# Mutating a nanobody against a bacterial DUF1659 protein

The surface covered by this nanobody lay along a helix of its target, a bacterial DUF1659 domain-containing protein, and spread onto a neighboring strand and loop. It combined acidic side chains, nonpolar patches and exposed backbone.

Target sequence: MAVVEKDKNTQILYKVQTGTSAGDNSPTYSTRTLSNISPDITTADALELGQAVGSLQKFPLGSVYLRNTVEVVAGE

Starting nanobody: DVQLVESGGGLVQPGGSLRLSCAASESISNFIFLAWYRQGPGEQRELVAVIYGEDQQKYADSVKGRFTISRDNAKNMVYLLMSNLRPEDTAVYYCNRSLRGPWGQGTQVTVSS

Residues are numbered sequentially along each chain, without an antibody numbering scheme. All structures and effects on binding came from computational prediction, and none was measured.

In the starting model, the binder's CDR1 rested on the target helix, with I32 against D45 and nearby I41, and F33 against E48, L49 and A52. Framework L47 met the target's A52 and L56. CDR2 reached the strand and loop, while CDR3 hydrogen-bonded to the target's E48. Each variant was made from, and compared with, the best design so far, called the template.

## K58R

The calculation was indifferent to K58R, and the template was kept. This CDR2 lysine had lain against the target's V53, whereas arginine hydrogen-bonded to the target's Y14 instead. The exchange preserved the positive charge and brought no evident gain.

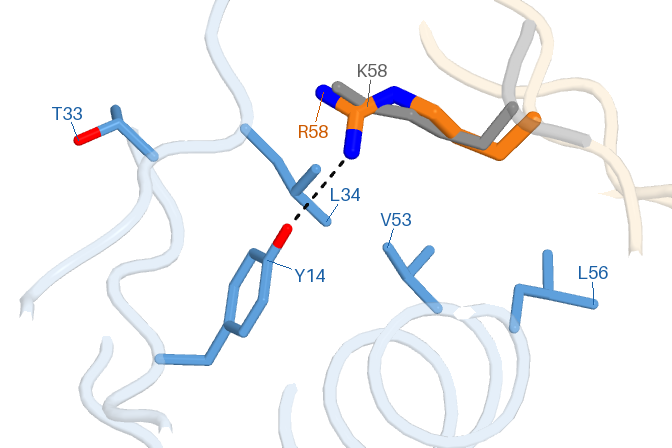
K58R near the target's Y14 and V53, with the old side chain gray, the new one orange and target residues blue. Only one of the repeated predictions is pictured each time, with dashes for its possible hydrogen bonds; some don't hold up in repeat predictions, and the text doesn't count them.

## S98R

S98R, in CDR3, was favored by the calculation and entered the template. Serine had hydrogen-bonded to the target's E48, while arginine formed salt bridges with both D45 and E48. Those acids sit about one helical turn apart, so a long, positively charged side chain was probably well suited to spanning them.

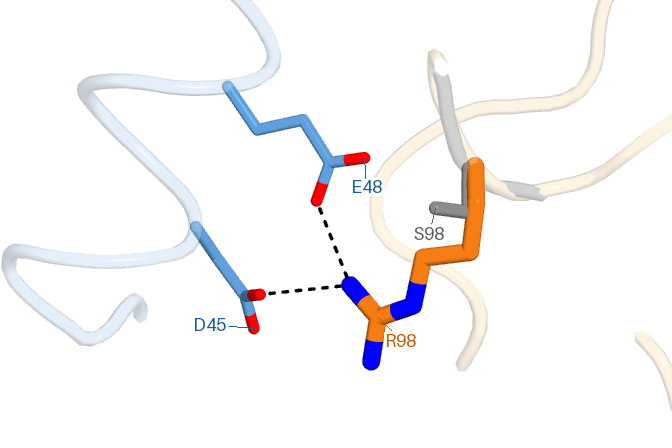
S98R beside the target's D45 and E48.

## I32V and G53S

The calculation favored I32V with G53S, and both were carried forward. In CDR1, the smaller valine kept isoleucine's contacts with the target's I41, D45 and L49. In CDR2, glycine had only grazed the target's N36, but serine hydrogen-bonded to its backbone. That bond may have helped, although neither mutation was tested alone.

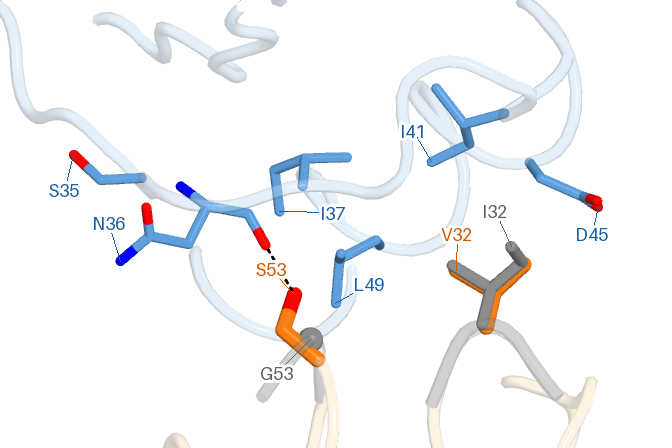
I32V and G53S with the target's N36, I41, D45 and L49.

## Y52F, Q57T, K58R and R100T

Together, Y52F, Q57T, K58R and R100T were favored, giving a new template. Phenylalanine retained tyrosine's contacts with the target's L34, I37 and L49, a nonpolar patch that may have had little use for a hydroxyl. R58 lay against the target's V53, as lysine had. Binder positions 57 and 100 made no consistent contact before or after, and S53 traded its hydrogen bond for packing against the target's I37. No single mutation could be credited.

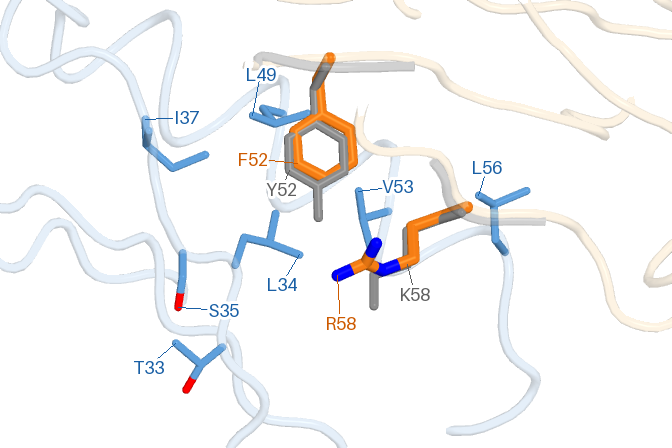
Y52F and K58R with the target's L34, I37, L49 and V53.

## V32I and F52Y

Restoring two original residues, V32I and F52Y, was disfavored. Isoleucine reached the target's I41, which V32 no longer touched, and tyrosine covered the same patch as phenylalanine. The binder's S53 left I37 and regained its bond to the N36 backbone. These contacts did not explain the decline, but the smaller pair was preferred.

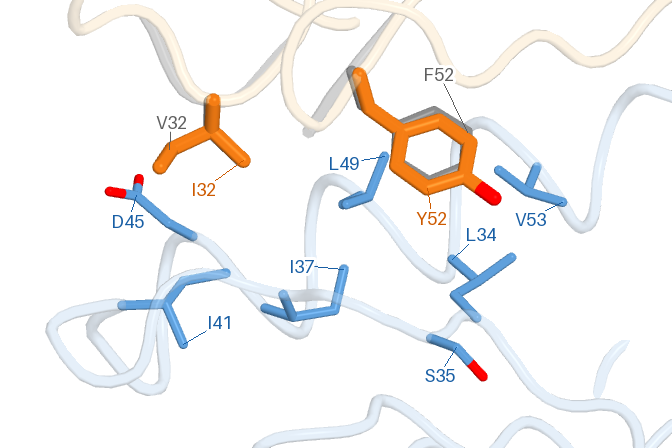
V32I and F52Y with the target's L34, I37, I41 and L49.

## L34M, E54L, R58F and R98S

The calculation strongly disfavored L34M, E54L, R58F and R98S in combination. Binder position 34 stayed off the interface, L54 settled against the target's N36, and F58 touched the target's L34 as well as V53. Serine at 98, however, left only a hydrogen bond to E48. The lost salt bridges plausibly outweighed the added packing.

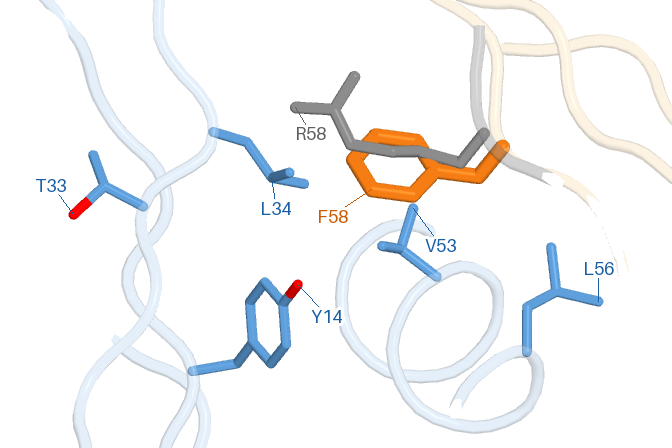
R58F beside the target's L34 and V53.

## V50Y, S53I, E54N and R98H

The variant carrying V50Y, S53I, E54N and R98H was strongly disfavored. No reliable binding arrangement emerged, so its contacts could not be read. Tyrosine may have crowded the place where the binder's V50 had met the target's L56, and histidine, shorter and mostly neutral, was an unlikely substitute for R98.

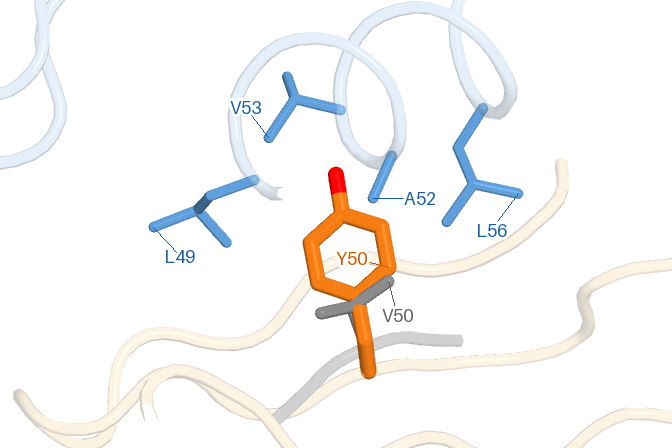
V50Y with the target's A52, V53 and L56.

## F33H, F52Y, Y59S and R98A

F33H, F52Y, Y59S and R98A were also disfavored by a wide margin. H33 kept the target's L49 but lost E48 and A52, and A98 scarcely reached E48. Contacts at binder positions 52 and 59 were unchanged. The binder's R97 now paired with the target's D45, and R58 bonded to Y14, but these gains apparently could not offset a weakened hold on the helix.

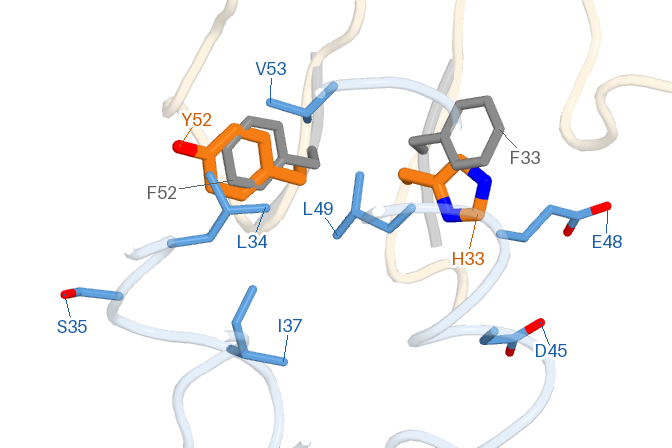
F33H and F52Y with the target's L34, I37, E48 and L49.

## Y59D and R98Q

The calculation disfavored Y59D with R98Q. CDR2 position 59 only brushed the target's L56 with either residue, while neutral glutamine lost the salt bridges and barely met E48. That loss was the likelier cause, though adding an aspartate to a binder facing an acidic helix may have contributed.

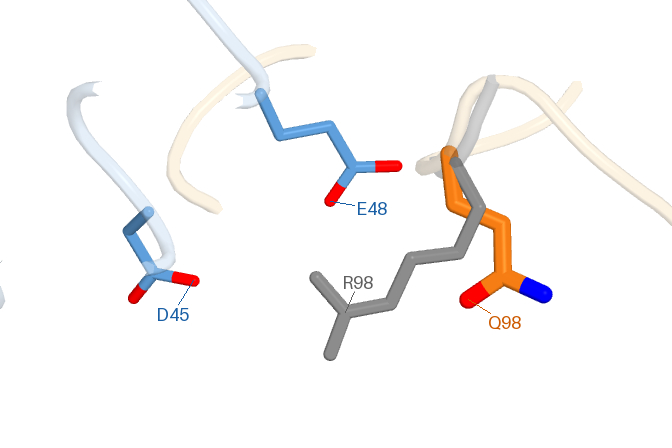
R98Q beside the target's D45 and E48.

## R58V

R58V alone was disfavored. Valine kept the contact with the target's V53 and added L56, while the binder's S53 shifted from I37 to the N36 backbone. Extra nonpolar contact was therefore no guarantee of improvement, and arginine's length or charge may have mattered in ways the contacts did not show.

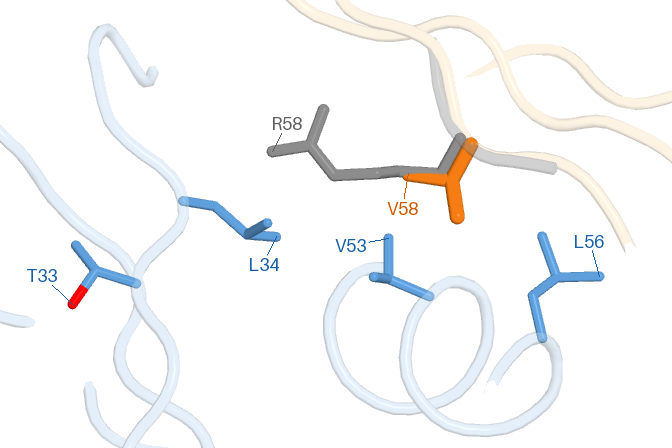
R58V near the target's V53 and L56.

## F33N and F52V

Replacing two aromatic rings through F33N and F52V was strongly disfavored. Each new side chain touched only the target's L49, so position 33 gave up E48 and A52, and position 52 gave up L34 and I37. The binder's V32 and V50 also lost their helix contacts. The smaller residues probably left too much nonpolar surface uncovered.

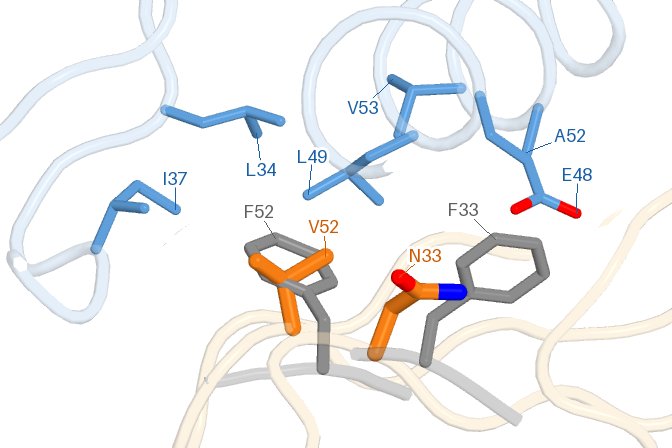
F33N and F52V with the target's L34, I37, L49 and A52.

## R58I and L99T

The calculation weighed heavily against R58I with L99T. Isoleucine, like valine before it, touched the target's V53 and L56. In CDR3, threonine kept the backbone hydrogen bond to E48 and added another to that residue, but lost leucine's contact with Q51. Both the shorter reach at 99 and the loss of arginine could have been costly.

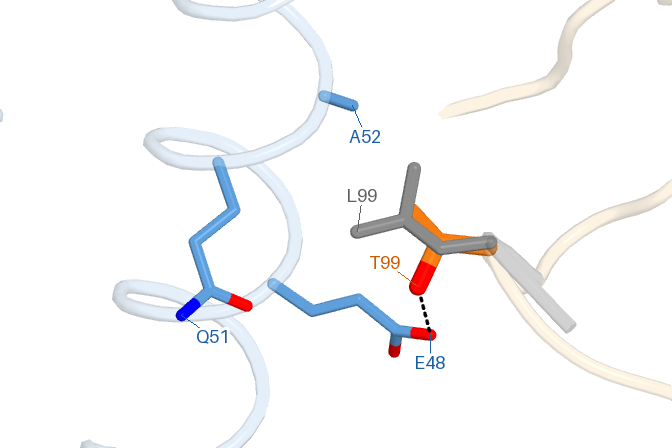
L99T against the target's E48, Q51 and A52.

## S53I and Y59F

S53I paired with Y59F was disfavored. Isoleucine extended serine's contact from the target's I37 to S38, and position 59 remained at the fringe of L56. A bulky nonpolar group may have suited this partly polar loop poorly, but the contacts gave no clear reason.

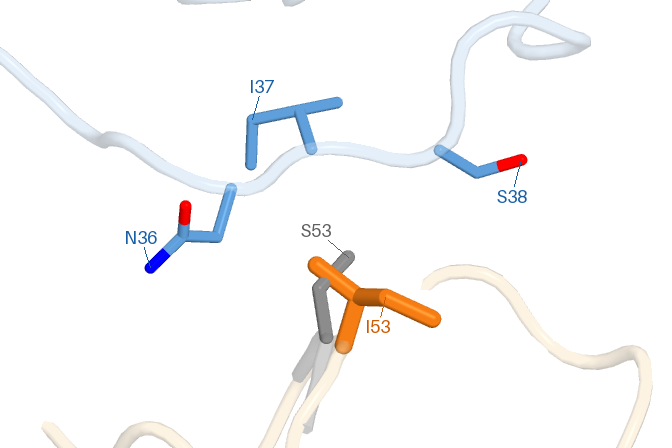
S53I beside the target's N36, I37 and S38.

## L99M

L99M was neither favored nor disfavored, so leucine stayed. Methionine reproduced the backbone bond to the target's E48 and the packing against E48, Q51 and A52. This site seemed to accept either nonpolar side chain of similar size.

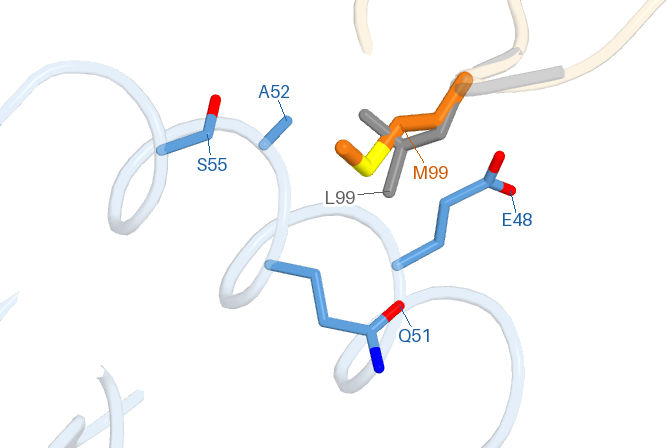
L99M against the target's E48, Q51 and A52.

## E54K

The charge reversal E54K made essentially no difference to the calculation and was not kept. Both CDR2 side chains merely skimmed the target's N36, suggesting that charge mattered little at this edge of the interface.

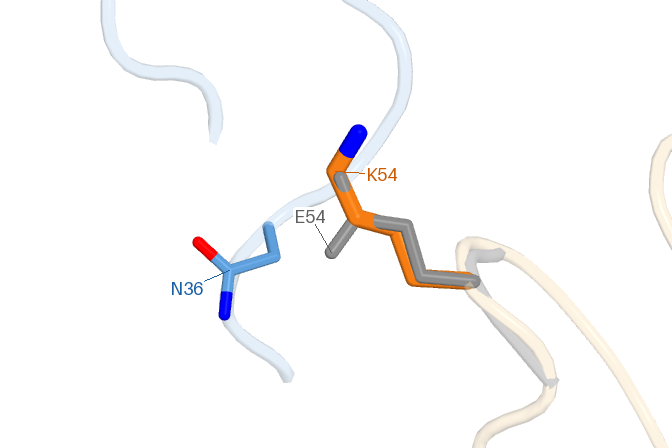
E54K near the target's N36.

## F52G and R58N

F52G with R58N was strongly disfavored. Asparagine still touched the target's V53, but glycine abandoned L34, I37 and L49, and the binder's S53 lost I37 too. The binder's Q56 gained a bond to the N36 backbone, probably poor compensation for removing the ring.

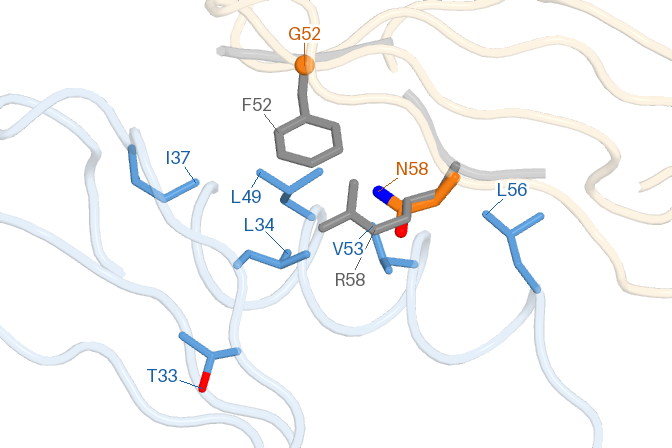
F52G and R58N with the target's L34, I37, L49 and V53.

## V50I, S53V, R98N and L99H

The calculation disfavored the set V50I, S53V, R98N and L99H. I50 moved from the target's L56 to its V53, which R58 no longer touched, and valine at binder position 53 kept I37. H99 retained its backbone bond to E48 but stopped packing against it. N98 offered only a hydrogen bond to E48, again suggesting a cost for losing the salt bridges.

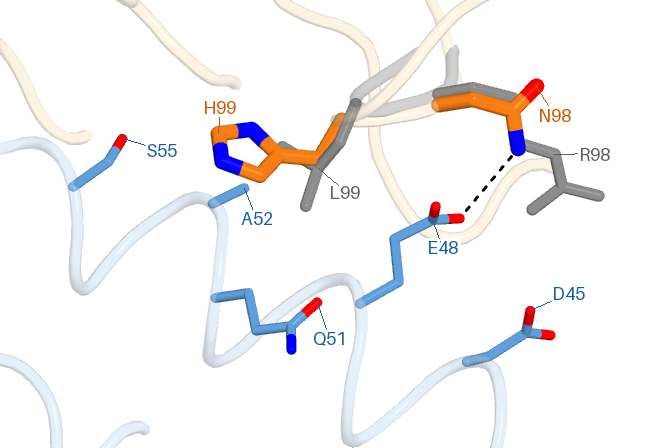
R98N and L99H with the target's D45, E48, Q51 and A52.

## F33L, F52L, R98S and L99P

Combining F33L, F52L, R98S and L99P was heavily disfavored, and the model could not place the binder with confidence. Both rings and the charge at 98 were gone. Proline also lacks a backbone NH, which may have prevented the bond from position 99 to the target's E48.

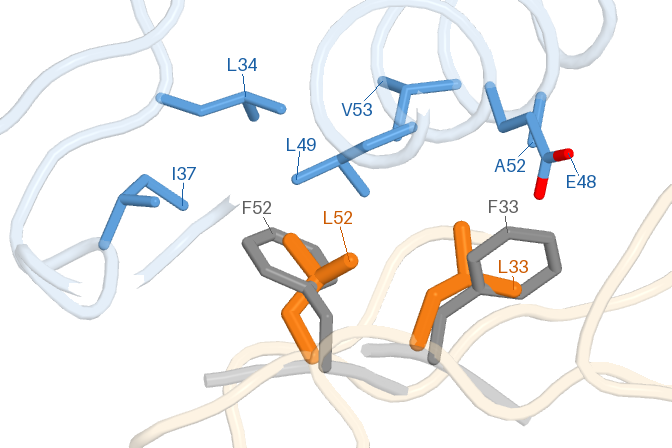
F33L and F52L with the target's L34, I37, L49 and A52.

## V32F, S53H, R58G and L99P

V32F, S53H, R58G and L99P were strongly disfavored as a group, again without a dependable pose. Rings replaced small binder residues beside the target's D45, L49 and I37, glycine removed the side chain facing V53, and proline constrained CDR3. Any of these could have disrupted the fit.

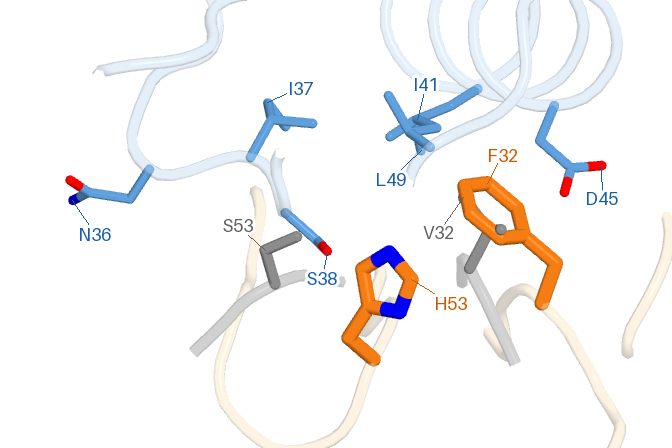
V32F and S53H with the target's N36, I37, D45 and L49.

## What the predictions favored

The best design was the template formed in the fourth variant, carrying I32V, Y52F, G53S, Q57T, K58R, S98R and R100T. The calculation strongly favored it over the start and modelled its interface with confidence.

Final nanobody: DVQLVESGGGLVQPGGSLRLSCAASESISNFVFLAWYRQGPGEQRELVAVIFSEDQTRYADSVKGRFTISRDNAKNMVYLLMSNLRPEDTAVYYCNRRLTGPWGQGTQVTVSS

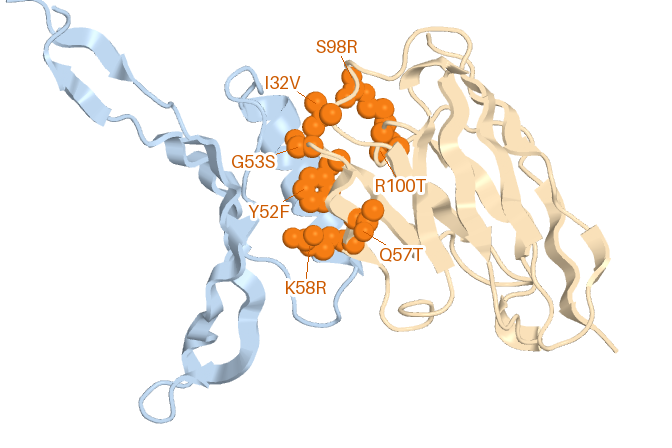
The final complex, with the target pale blue, the binder pale orange and side chains that differ from the start as orange spheres.

The predictions favored arginine at binder position 98, bridging the target's D45 and E48, and this was the only gain traced to a single mutation. They also favored phenylalanines at 33 and 52 over the nonpolar surface formed by the target's L34, I37, L49 and A52, although that evidence came from combined mutations. Leucine or methionine suited position 99, with its backbone bonded to E48, and a long basic residue suited 58. The best design kept small side chains at 32, 50 and 53, along with L47 against the helix and Q56 bonded to the target's S35 backbone. Position 54 tolerated either charge.

The calculations argued against removing the charge at 98, shrinking the rings or shortening 58, even where new contacts appeared. More tentatively, they discouraged proline at 99 and bulky groups at the small positions.